Biochemist: The target is a PTS EIIA type-1 domain-containing protein from Pseudoalteromonas, possibly just one domain of it.

Its sequence is: MIFSTPIKYAPITQIANPLLHIASPFSGKVLPLIHHPVQLFSTGVLGIGVIVKTNQALMLAPCKGKVIRTTQQGCEFVIRAESGLQLLIHLHIPSEYKKMENLLQHSVGKKSVSPGDVLCYYDVPQDTPILGSLIILNADKLGPCYYPLNNVNAGKDPLITLARACKL

The starting design, an 81-residue minibinder, is: NEDEEPTEEELKEFRRLAREFKRKFEEIREEYFESGGVTEEALRLLQELFEVLEEMRKYPSAYKGNERPFLDHFWRRKTGQ

Predicted starting complex, target first:
């Protein structure tokens, strides 16, 4: 109804019956979404997801999909994957850097994406605090979802793994 | 008291509030997707959702179902606890 399947930590090697791996759009340390400073994200009102604390203002497409929505600044994409998942991908950087002159590469205006396409890349100073977020908007009918706590590499490593409920 | 069964009146009011919570929850999502981001209106609607949650917490006998862990999570976000 209004509650999604919980997402929780598990090492990828300990996940029983994995159905789908969603590649990370960001490189960095994975944190629970509860720690996001924007309450609209951290409350889970939009869906389940995770944060990636990253050193690079770089956001990659996690999968092949159709672009449902983007913001003008390219910091947010909603992508409908072929699996039917609707993925919210968000780059959180200080507002002073959200200027077109700092937007080095992007996919704003594109109708579709391929895995590894640069959705957004901002020029920001070293040590700028940056959070990436991946949120599943339509998670209410999913089985268990898991995330790692290790560092992940954008476009390479799984960030969220969907699994089938195991019955004994 | 969480250990007691709710009265019919308590359960009726809790169900009304739960429907209002769901409606507001969906309204926030619609605002977010129509407006294209984090807007003052989306944040205002989130505050209204917290107010509904606060009312729901006045019914501790009814406030123990499957929704409680999720609703308690929302409350902690609001209060910083």
């Amino acid at each position: 109804m209004i509650f999604s399947t919980p997402i929780k930590y598990a090492p990828i090697t300990q996940i029983a019956n994995p159905l789908l791996h969603i590649a990370s759009p960001f490189s960095g340390k994975v944190l629970p979404l509860i720690h996001h400073p924007v309450q609209l994200f951290s409350t889970g009102v939009l869906g389940i997801g995770v944060i990636v604390k990253t050193n690079q203002a770089l956001m990659l497409a996690p999968c092949k999909g159709k672009v449902i929505r983007t913001t003008q600044q390219g910091c947010e994409f909603v992508i409908r994957a072929e699996s039917g998942l609707q993925l919210l991908i968000h780059l959180h950087i200080p507002s002073e850097y959200k200027k077109m002159e700092n937007l080095l590469q992007h996919s704003v205006g594109k109708k579709s994406v391929s895995p590894g396409d640069v959705l957004c890349y901002y020029d920001v100073p070293q040590d700028t605090p940056i959070l990436g977020s991946l949120i599943i908007l339509n998670a209410d009918k999913l089985g268990p979802c898991y995330y790692p706590l290790n560092n992940v590499n954008a476009g390479k490593d799984p960030l969220i793994t969907l699994a089938r409920a195991c019955k004994l | 008291n969480e250990d007691e069964e709710p009265t019919e009146e308590e359960l009726k009011e809790f169900r009304r509030l739960a429907r209002e919570f769901k409606r507001k929850f969906e309204e926030i999502r619609e605002e977010y997707f129509e407006s294209g981001g984090v807007t003052e209106e989306a944040l205002r609607l989130l505050q209204e959702l917290f107010e509904v949650l606060e009312e729901m917490r006045k019914y501790p006998s009814a406030y123990k179902g499957n929704e409680r862990p999720f609703l308690d999570h929302f409350w902690r976000r609001k209060t910083g606890q």

Where does the binder sit?

Structural biologist: Its three helices cover the target's N-terminal loop, a short helix with the loop that follows it, and parts of the neighbouring strands. The site includes the nonpolar target residues I2, F3, L40, F41, V45 and L46, alongside polar Q39 and T43. Every structure and binding outcome here is predicted by computation rather than measured.

Biochemist: What does R77L do in the binder's third helix?

Structural biologist: Predicted affinity is essentially unchanged. The arginine lies against target I34, S42 and T43. Leucine keeps I34 and T43 but gives up S42, while binder L46 picks up target T43. The positive charge seems dispensable here, and the starting design remains the current lead.

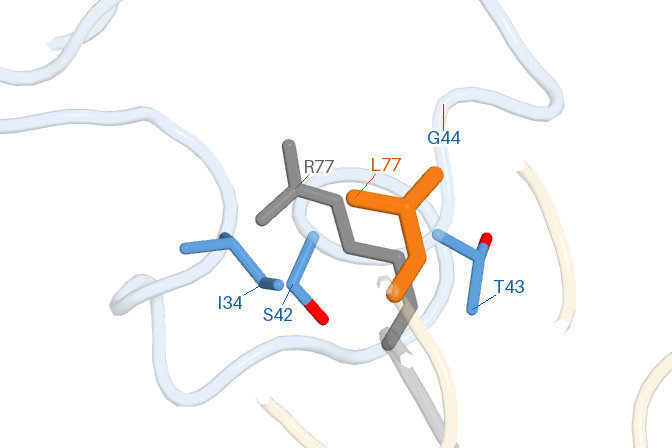
R77L near target I34, S42 and T43, with the old binder laid onto the new pose, the old side chain in gray, the new one in orange and target residues in blue. Only one of the repeated predictions is pictured each time, with dashes for its possible hydrogen bonds; the text goes by what most predictions agree on, which may be fewer bonds.

Biochemist: And L46T, in the second helix?

Structural biologist: Predicted affinity decreases. The binder's leucine touches target Q39 and L40, whereas threonine reaches only Q39. A shorter, more polar side chain probably covers the nonpolar L40 less well, so the leucine stays.

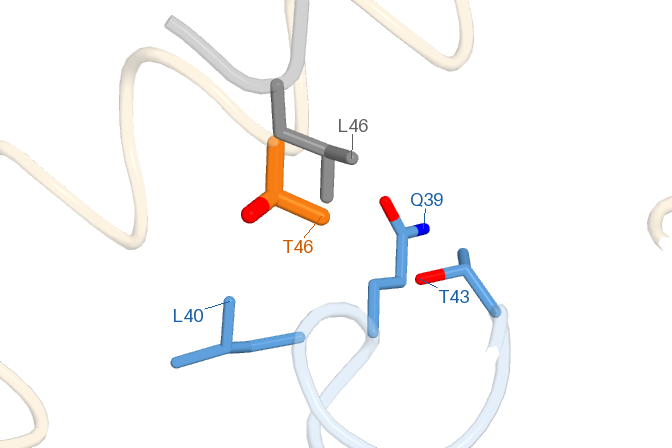
L46T beside target Q39, L40 and T43.

Biochemist: How does the mutant K22F/F25L/F74Y fare?

Structural biologist: It is predicted to be harmless, but no better. In the first helix, F22 keeps target I2 and adds F3, while L25 keeps target V45 and adds I2 and F3. In the third, Y74 extends from target T43 to F3 and V45. However, binder I28 leaves target V45, and binder R29 loses its hydrogen bond to the backbone of target L46. Gains and losses may cancel, and the set is not kept.

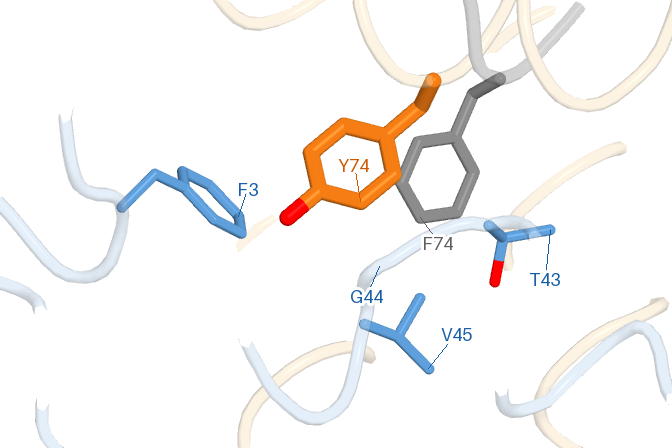
F74Y with target F3, T43, G44 and V45.

Biochemist: What about R77V?

Structural biologist: Predicted affinity increases greatly, making this the current lead. Valine retains the arginine's contacts with target I34, S42 and T43 and adds Q39. Elsewhere, binder R29, L46 and E67 gain target V45, T43 and M1, respectively. Leucine also removes the charge, without benefit, so the likely advantage is how valine's compact, branched shape fits this helical surface.

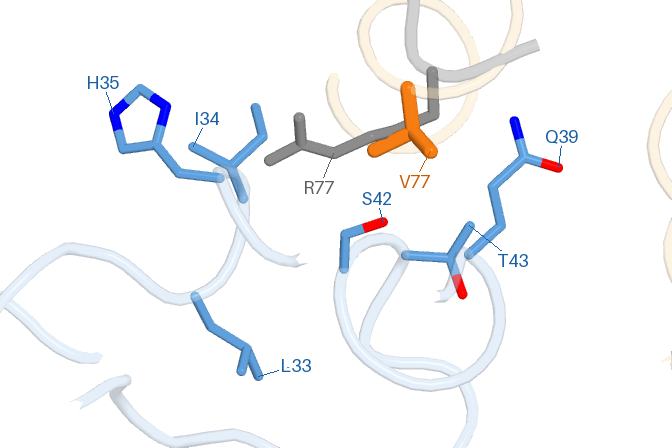
R77V among target I34, Q39, S42 and T43.

Biochemist: On that background, what happens with F21Y/I28K/F70D?

Structural biologist: The combination is predicted to be very harmful. In the current lead, F21 meets target I2, I28 meets target V45, and F70 covers target I2 and F3. The mutant cannot be placed reliably on the target and is dropped. Putting charges against nonpolar side chains is a plausible cause, though no single substitution can be blamed.

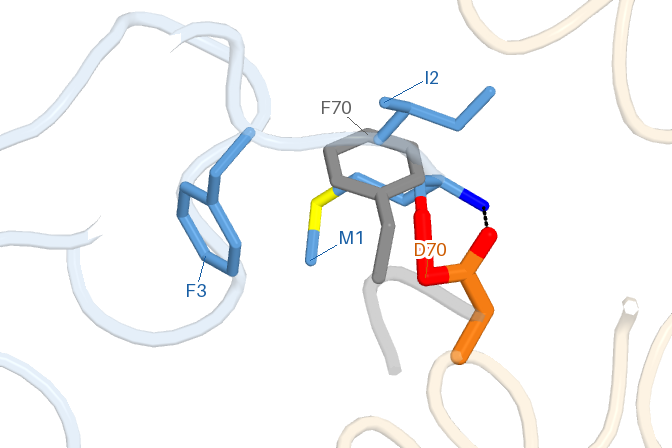
F70D with target M1, I2 and F3.

Biochemist: How about F25I, in the first helix?

Structural biologist: Predicted affinity holds steady. Isoleucine preserves the phenylalanine's contacts with target I2 and V45 and adds F3, while binder R29 loses touch with target V45. An aromatic ring appears unnecessary here, but the current lead is unchanged.

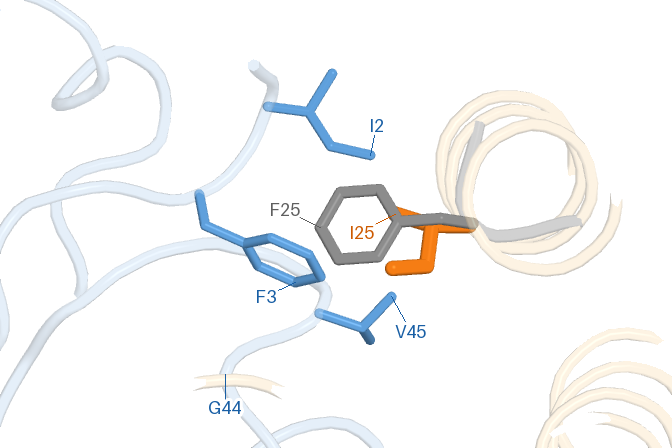
F25I beside target I2, F3 and V45.

Biochemist: What is the effect of F74V?

Structural biologist: It is predicted to be helpful, and joins R77V in the current lead. The phenylalanine rests on target T43 and V45, whereas valine only grazes T43. Binder F70, a helical turn away, now reaches target G44 and V45, although binder I28 and R29 lose that valine. Removing bulk may let the neighbouring ring settle against the target's loop.

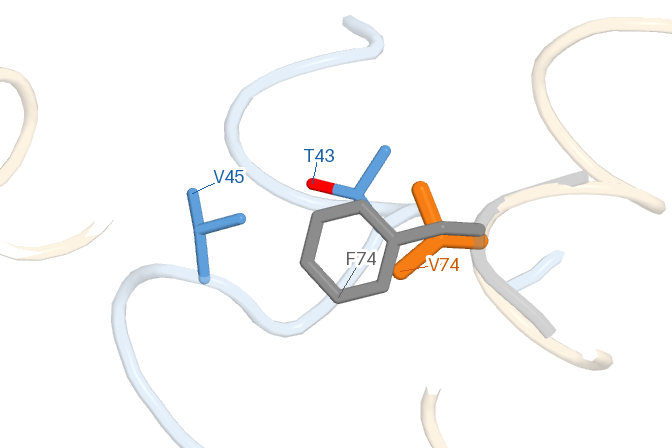
F74V with target T43 and V45.

Biochemist: And F21N, in the first helix?

Structural biologist: Predicted affinity decreases sharply, so F21 stays. Its ring lies against target F3, which asparagine scarcely reaches. Binder F25 also loses target F3, and binder F70 loses target G44 and V45. A new hydrogen bond from binder N66 to the backbone of target F3 apparently cannot make up for disturbing this aromatic cluster.

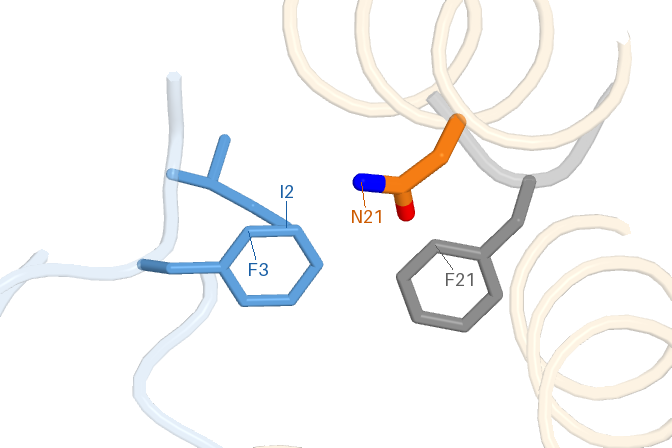
F21N near target I2 and F3.

Biochemist: What does F33R do, farther along that helix?

Structural biologist: There is little change in predicted affinity. Arginine gives up the ring's packing against target R69 and L137, but its backbone still hydrogen-bonds to R69. Meanwhile, binder R29 trades its bonds to the backbone of target L46 and L137 for a salt bridge with target D140, which may compensate. The current lead keeps F33.

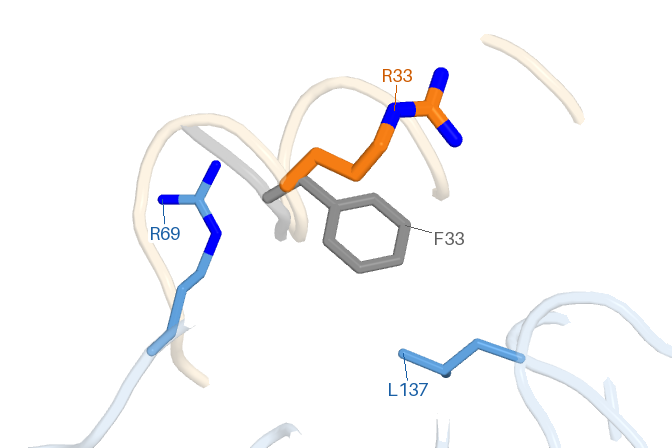
F33R beside target R69 and L137.

Biochemist: How does F25Q/G36L/R76I compare?

Structural biologist: Predicted affinity increases, and this mutant becomes the current lead. In the binder's loop, G36 offers a backbone hydrogen bond to target T71, whereas leucine spreads across target R69, T70, T71, E76 and V78. Q25 exchanges target F3 for I2, keeps V45 and hydrogen-bonds to its backbone. I76 touches target I34, as the arginine does. Binder E34 also gains a backbone hydrogen bond to target R69, while binder Y32 loses its bond to target E76. Both the wider coverage and the glutamine's bond could contribute, but their effects are not separated.

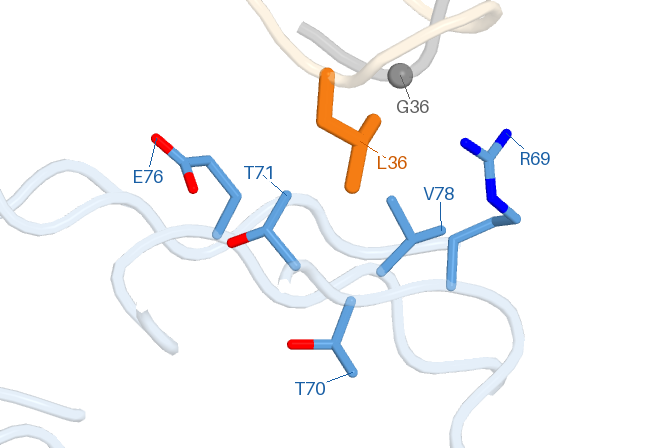
G36L with target R69, T70, T71, E76 and V78.

Biochemist: What about E2D, near the binder's N terminus?

Structural biologist: It is predicted to be harmless. Neither side chain makes a lasting contact with the target, and the charge is conserved. With nothing gained, it is not carried forward.

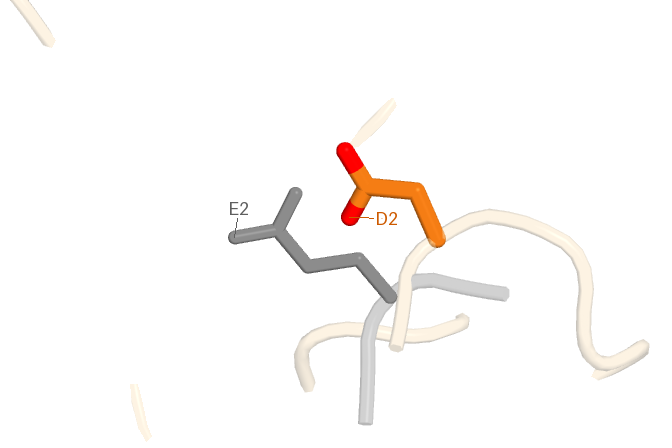
E2D, with no target residue close enough to be drawn.

Biochemist: And S35Q, at the end of the first helix?

Structural biologist: Predicted affinity stays about level. Serine only brushes target R69 and T71, and glutamine only brushes R69. Binder F33 gains target I68 as binder L36 loses target V78. This side chain looks peripheral, and the serine remains.

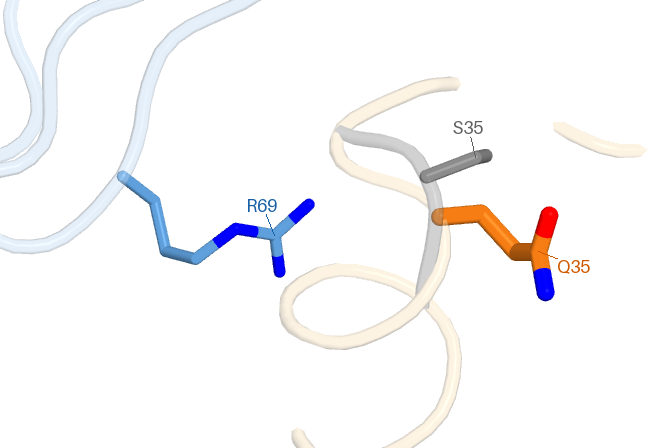
S35Q near target R69.

Biochemist: What comes of Q25F/E34W/L49K?

Structural biologist: A large decrease in predicted affinity, with no dependable bound arrangement. In the current lead, Q25 touches target I2 and V45 and bonds to the latter's backbone, the backbone of E34 bonds to target R69, and L49 in the second helix leans on target V45. Earlier leads accommodate F25, so lysine beside a nonpolar patch or the bulky tryptophan seems more suspect, though neither is isolated. None is kept.

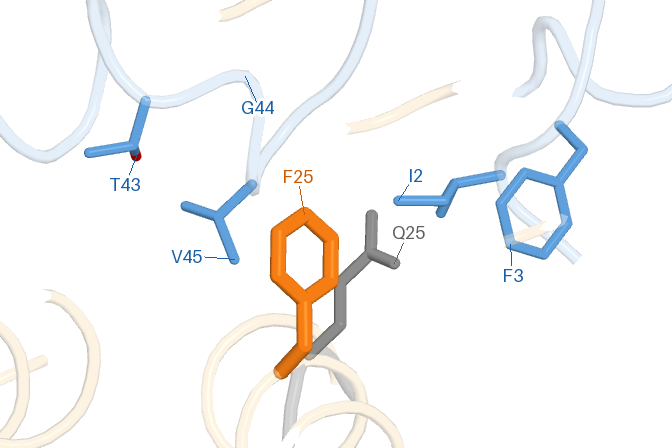
Q25F with target I2, F3, T43 and V45.

Biochemist: How does Q25H/L36A/L46E turn out?

Structural biologist: It is predicted to be strongly harmful and is set aside. Histidine preserves the glutamine's contacts, including the hydrogen bond to the backbone of target V45. Alanine, however, retains only target R69 from the leucine's broad footprint. E46 keeps target Q39, swaps V45 for L40 and hydrogen-bonds to T43, and binder F21 and K22 both lose target F3. Lost nonpolar coverage and the cost of partly burying a carboxylate could each matter.

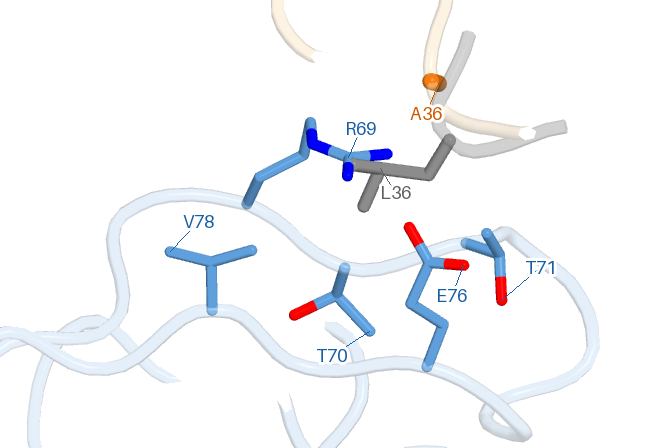
L36A with target R69, T70, T71, E76 and V78.

Biochemist: What happens with K22T/R29P/E67S?

Structural biologist: Predicted affinity decreases steeply, and no trustworthy complex emerges. In the current lead, K22 and E67 touch target F3, while R29 lies against target L46 and hydrogen-bonds to the backbone of target L46 and L137. Proline cannot donate those bonds and may kink the first helix, although the other substitutions could share responsibility. The current lead stands.

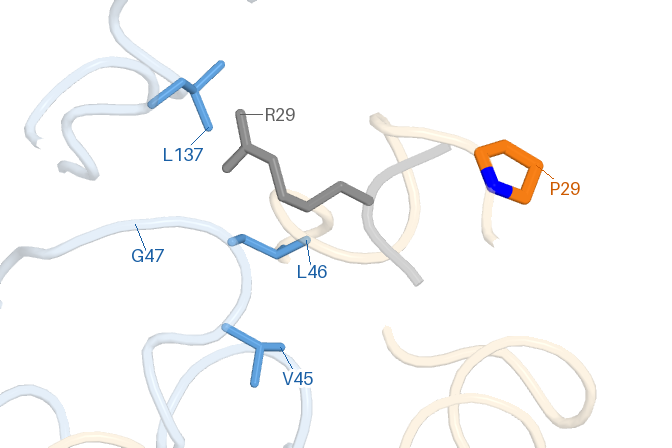
R29P near target V45, L46, G47 and L137, with the mutant laid onto the earlier design's pose.

Biochemist: And V38M, in the binder's loop?

Structural biologist: That substitution leaves predicted affinity about the same. Methionine keeps the contacts with the target's own V38 and L40 and extends to F41. Binder F33 gains target I68, but binder L36 loses target V78 and binder A42 loses target L40. The longer side chain seems merely to redistribute the packing, so valine stays.

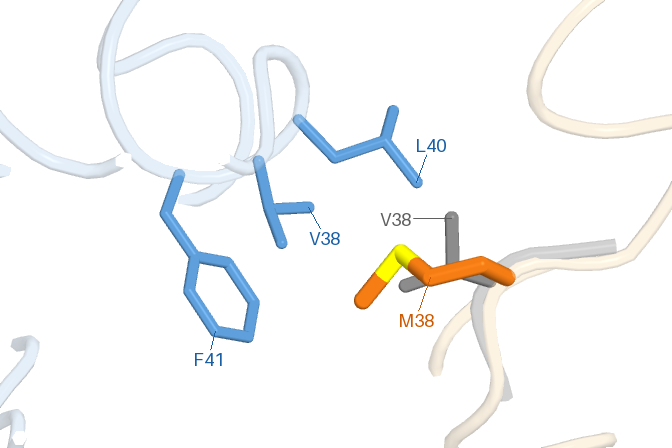
Binder V38M beside target V38, L40 and F41.

Biochemist: What does F33E do?

Structural biologist: It is predicted to be harmless, with no gain, and is not adopted. Like phenylalanine, glutamate touches target L137 and hydrogen-bonds through its backbone to target R69, though binder A42 loses target L40. An aromatic ring and either charge all fare similarly, suggesting that side-chain identity matters little here.

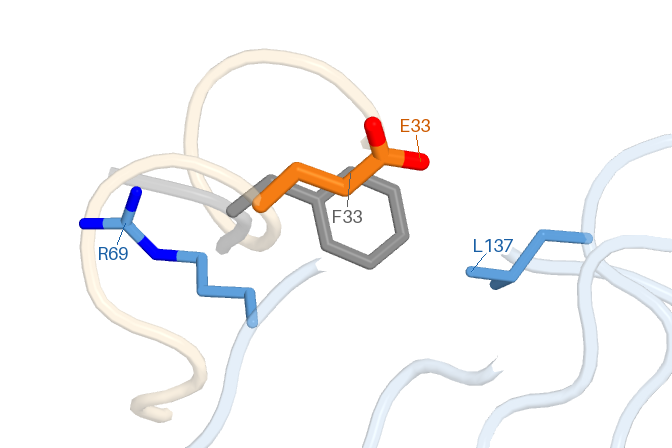
F33E beside target R69 and L137.

Biochemist: Which design is best overall?

Structural biologist: The one carrying F25Q/G36L/F74V/R76I/R77V. Its predicted affinity is far above that of the start, and its interface is modelled with confidence.

Its sequence is: NEDEEPTEEELKEFRRLAREFKRKQEEIREEYFESLGVTEEALRLLQELFEVLEEMRKYPSAYKGNERPFLDHVWIVKTGQ

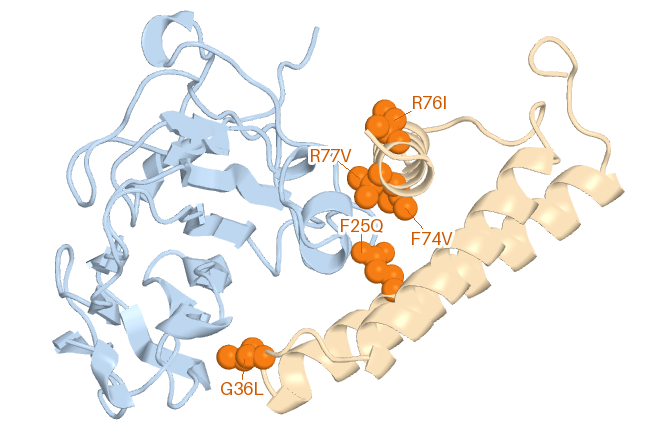
The whole final complex, with the target in pale blue, the binder in pale orange and the side chains that differ from the start as orange spheres.

Biochemist: So what does this target want from a binder?

Structural biologist: The predictions favor nonpolar side chains sized to each patch. On the binder, that means phenylalanine at 21 against target F3, leucine at 46 beside target Q39 and V45, and compact valine at 77 against target I34, Q39, S42 and T43. Valine is also preferred to phenylalanine at 74, perhaps because it makes room for binder F70.

Other preferences rest on combined substitutions and are less certain. They include binder L36 across the target's strands, binder L49 and F70 around target V45, and hydrogen-bond donors at binder 25 and 29, glutamine and arginine, directed at the backbone of the target's loops. Binder positions 2, 33, 35 and 38 tolerate the alternatives tried.

The predictions argue against small polar residues at binder 21 or 46 and, more tentatively, against new charges facing target I2, F3 and V45, shrinking binder L36, or placing proline within the first helix. They favor a close fit over extra bulk, since additional contacts alone often leave predicted affinity unchanged.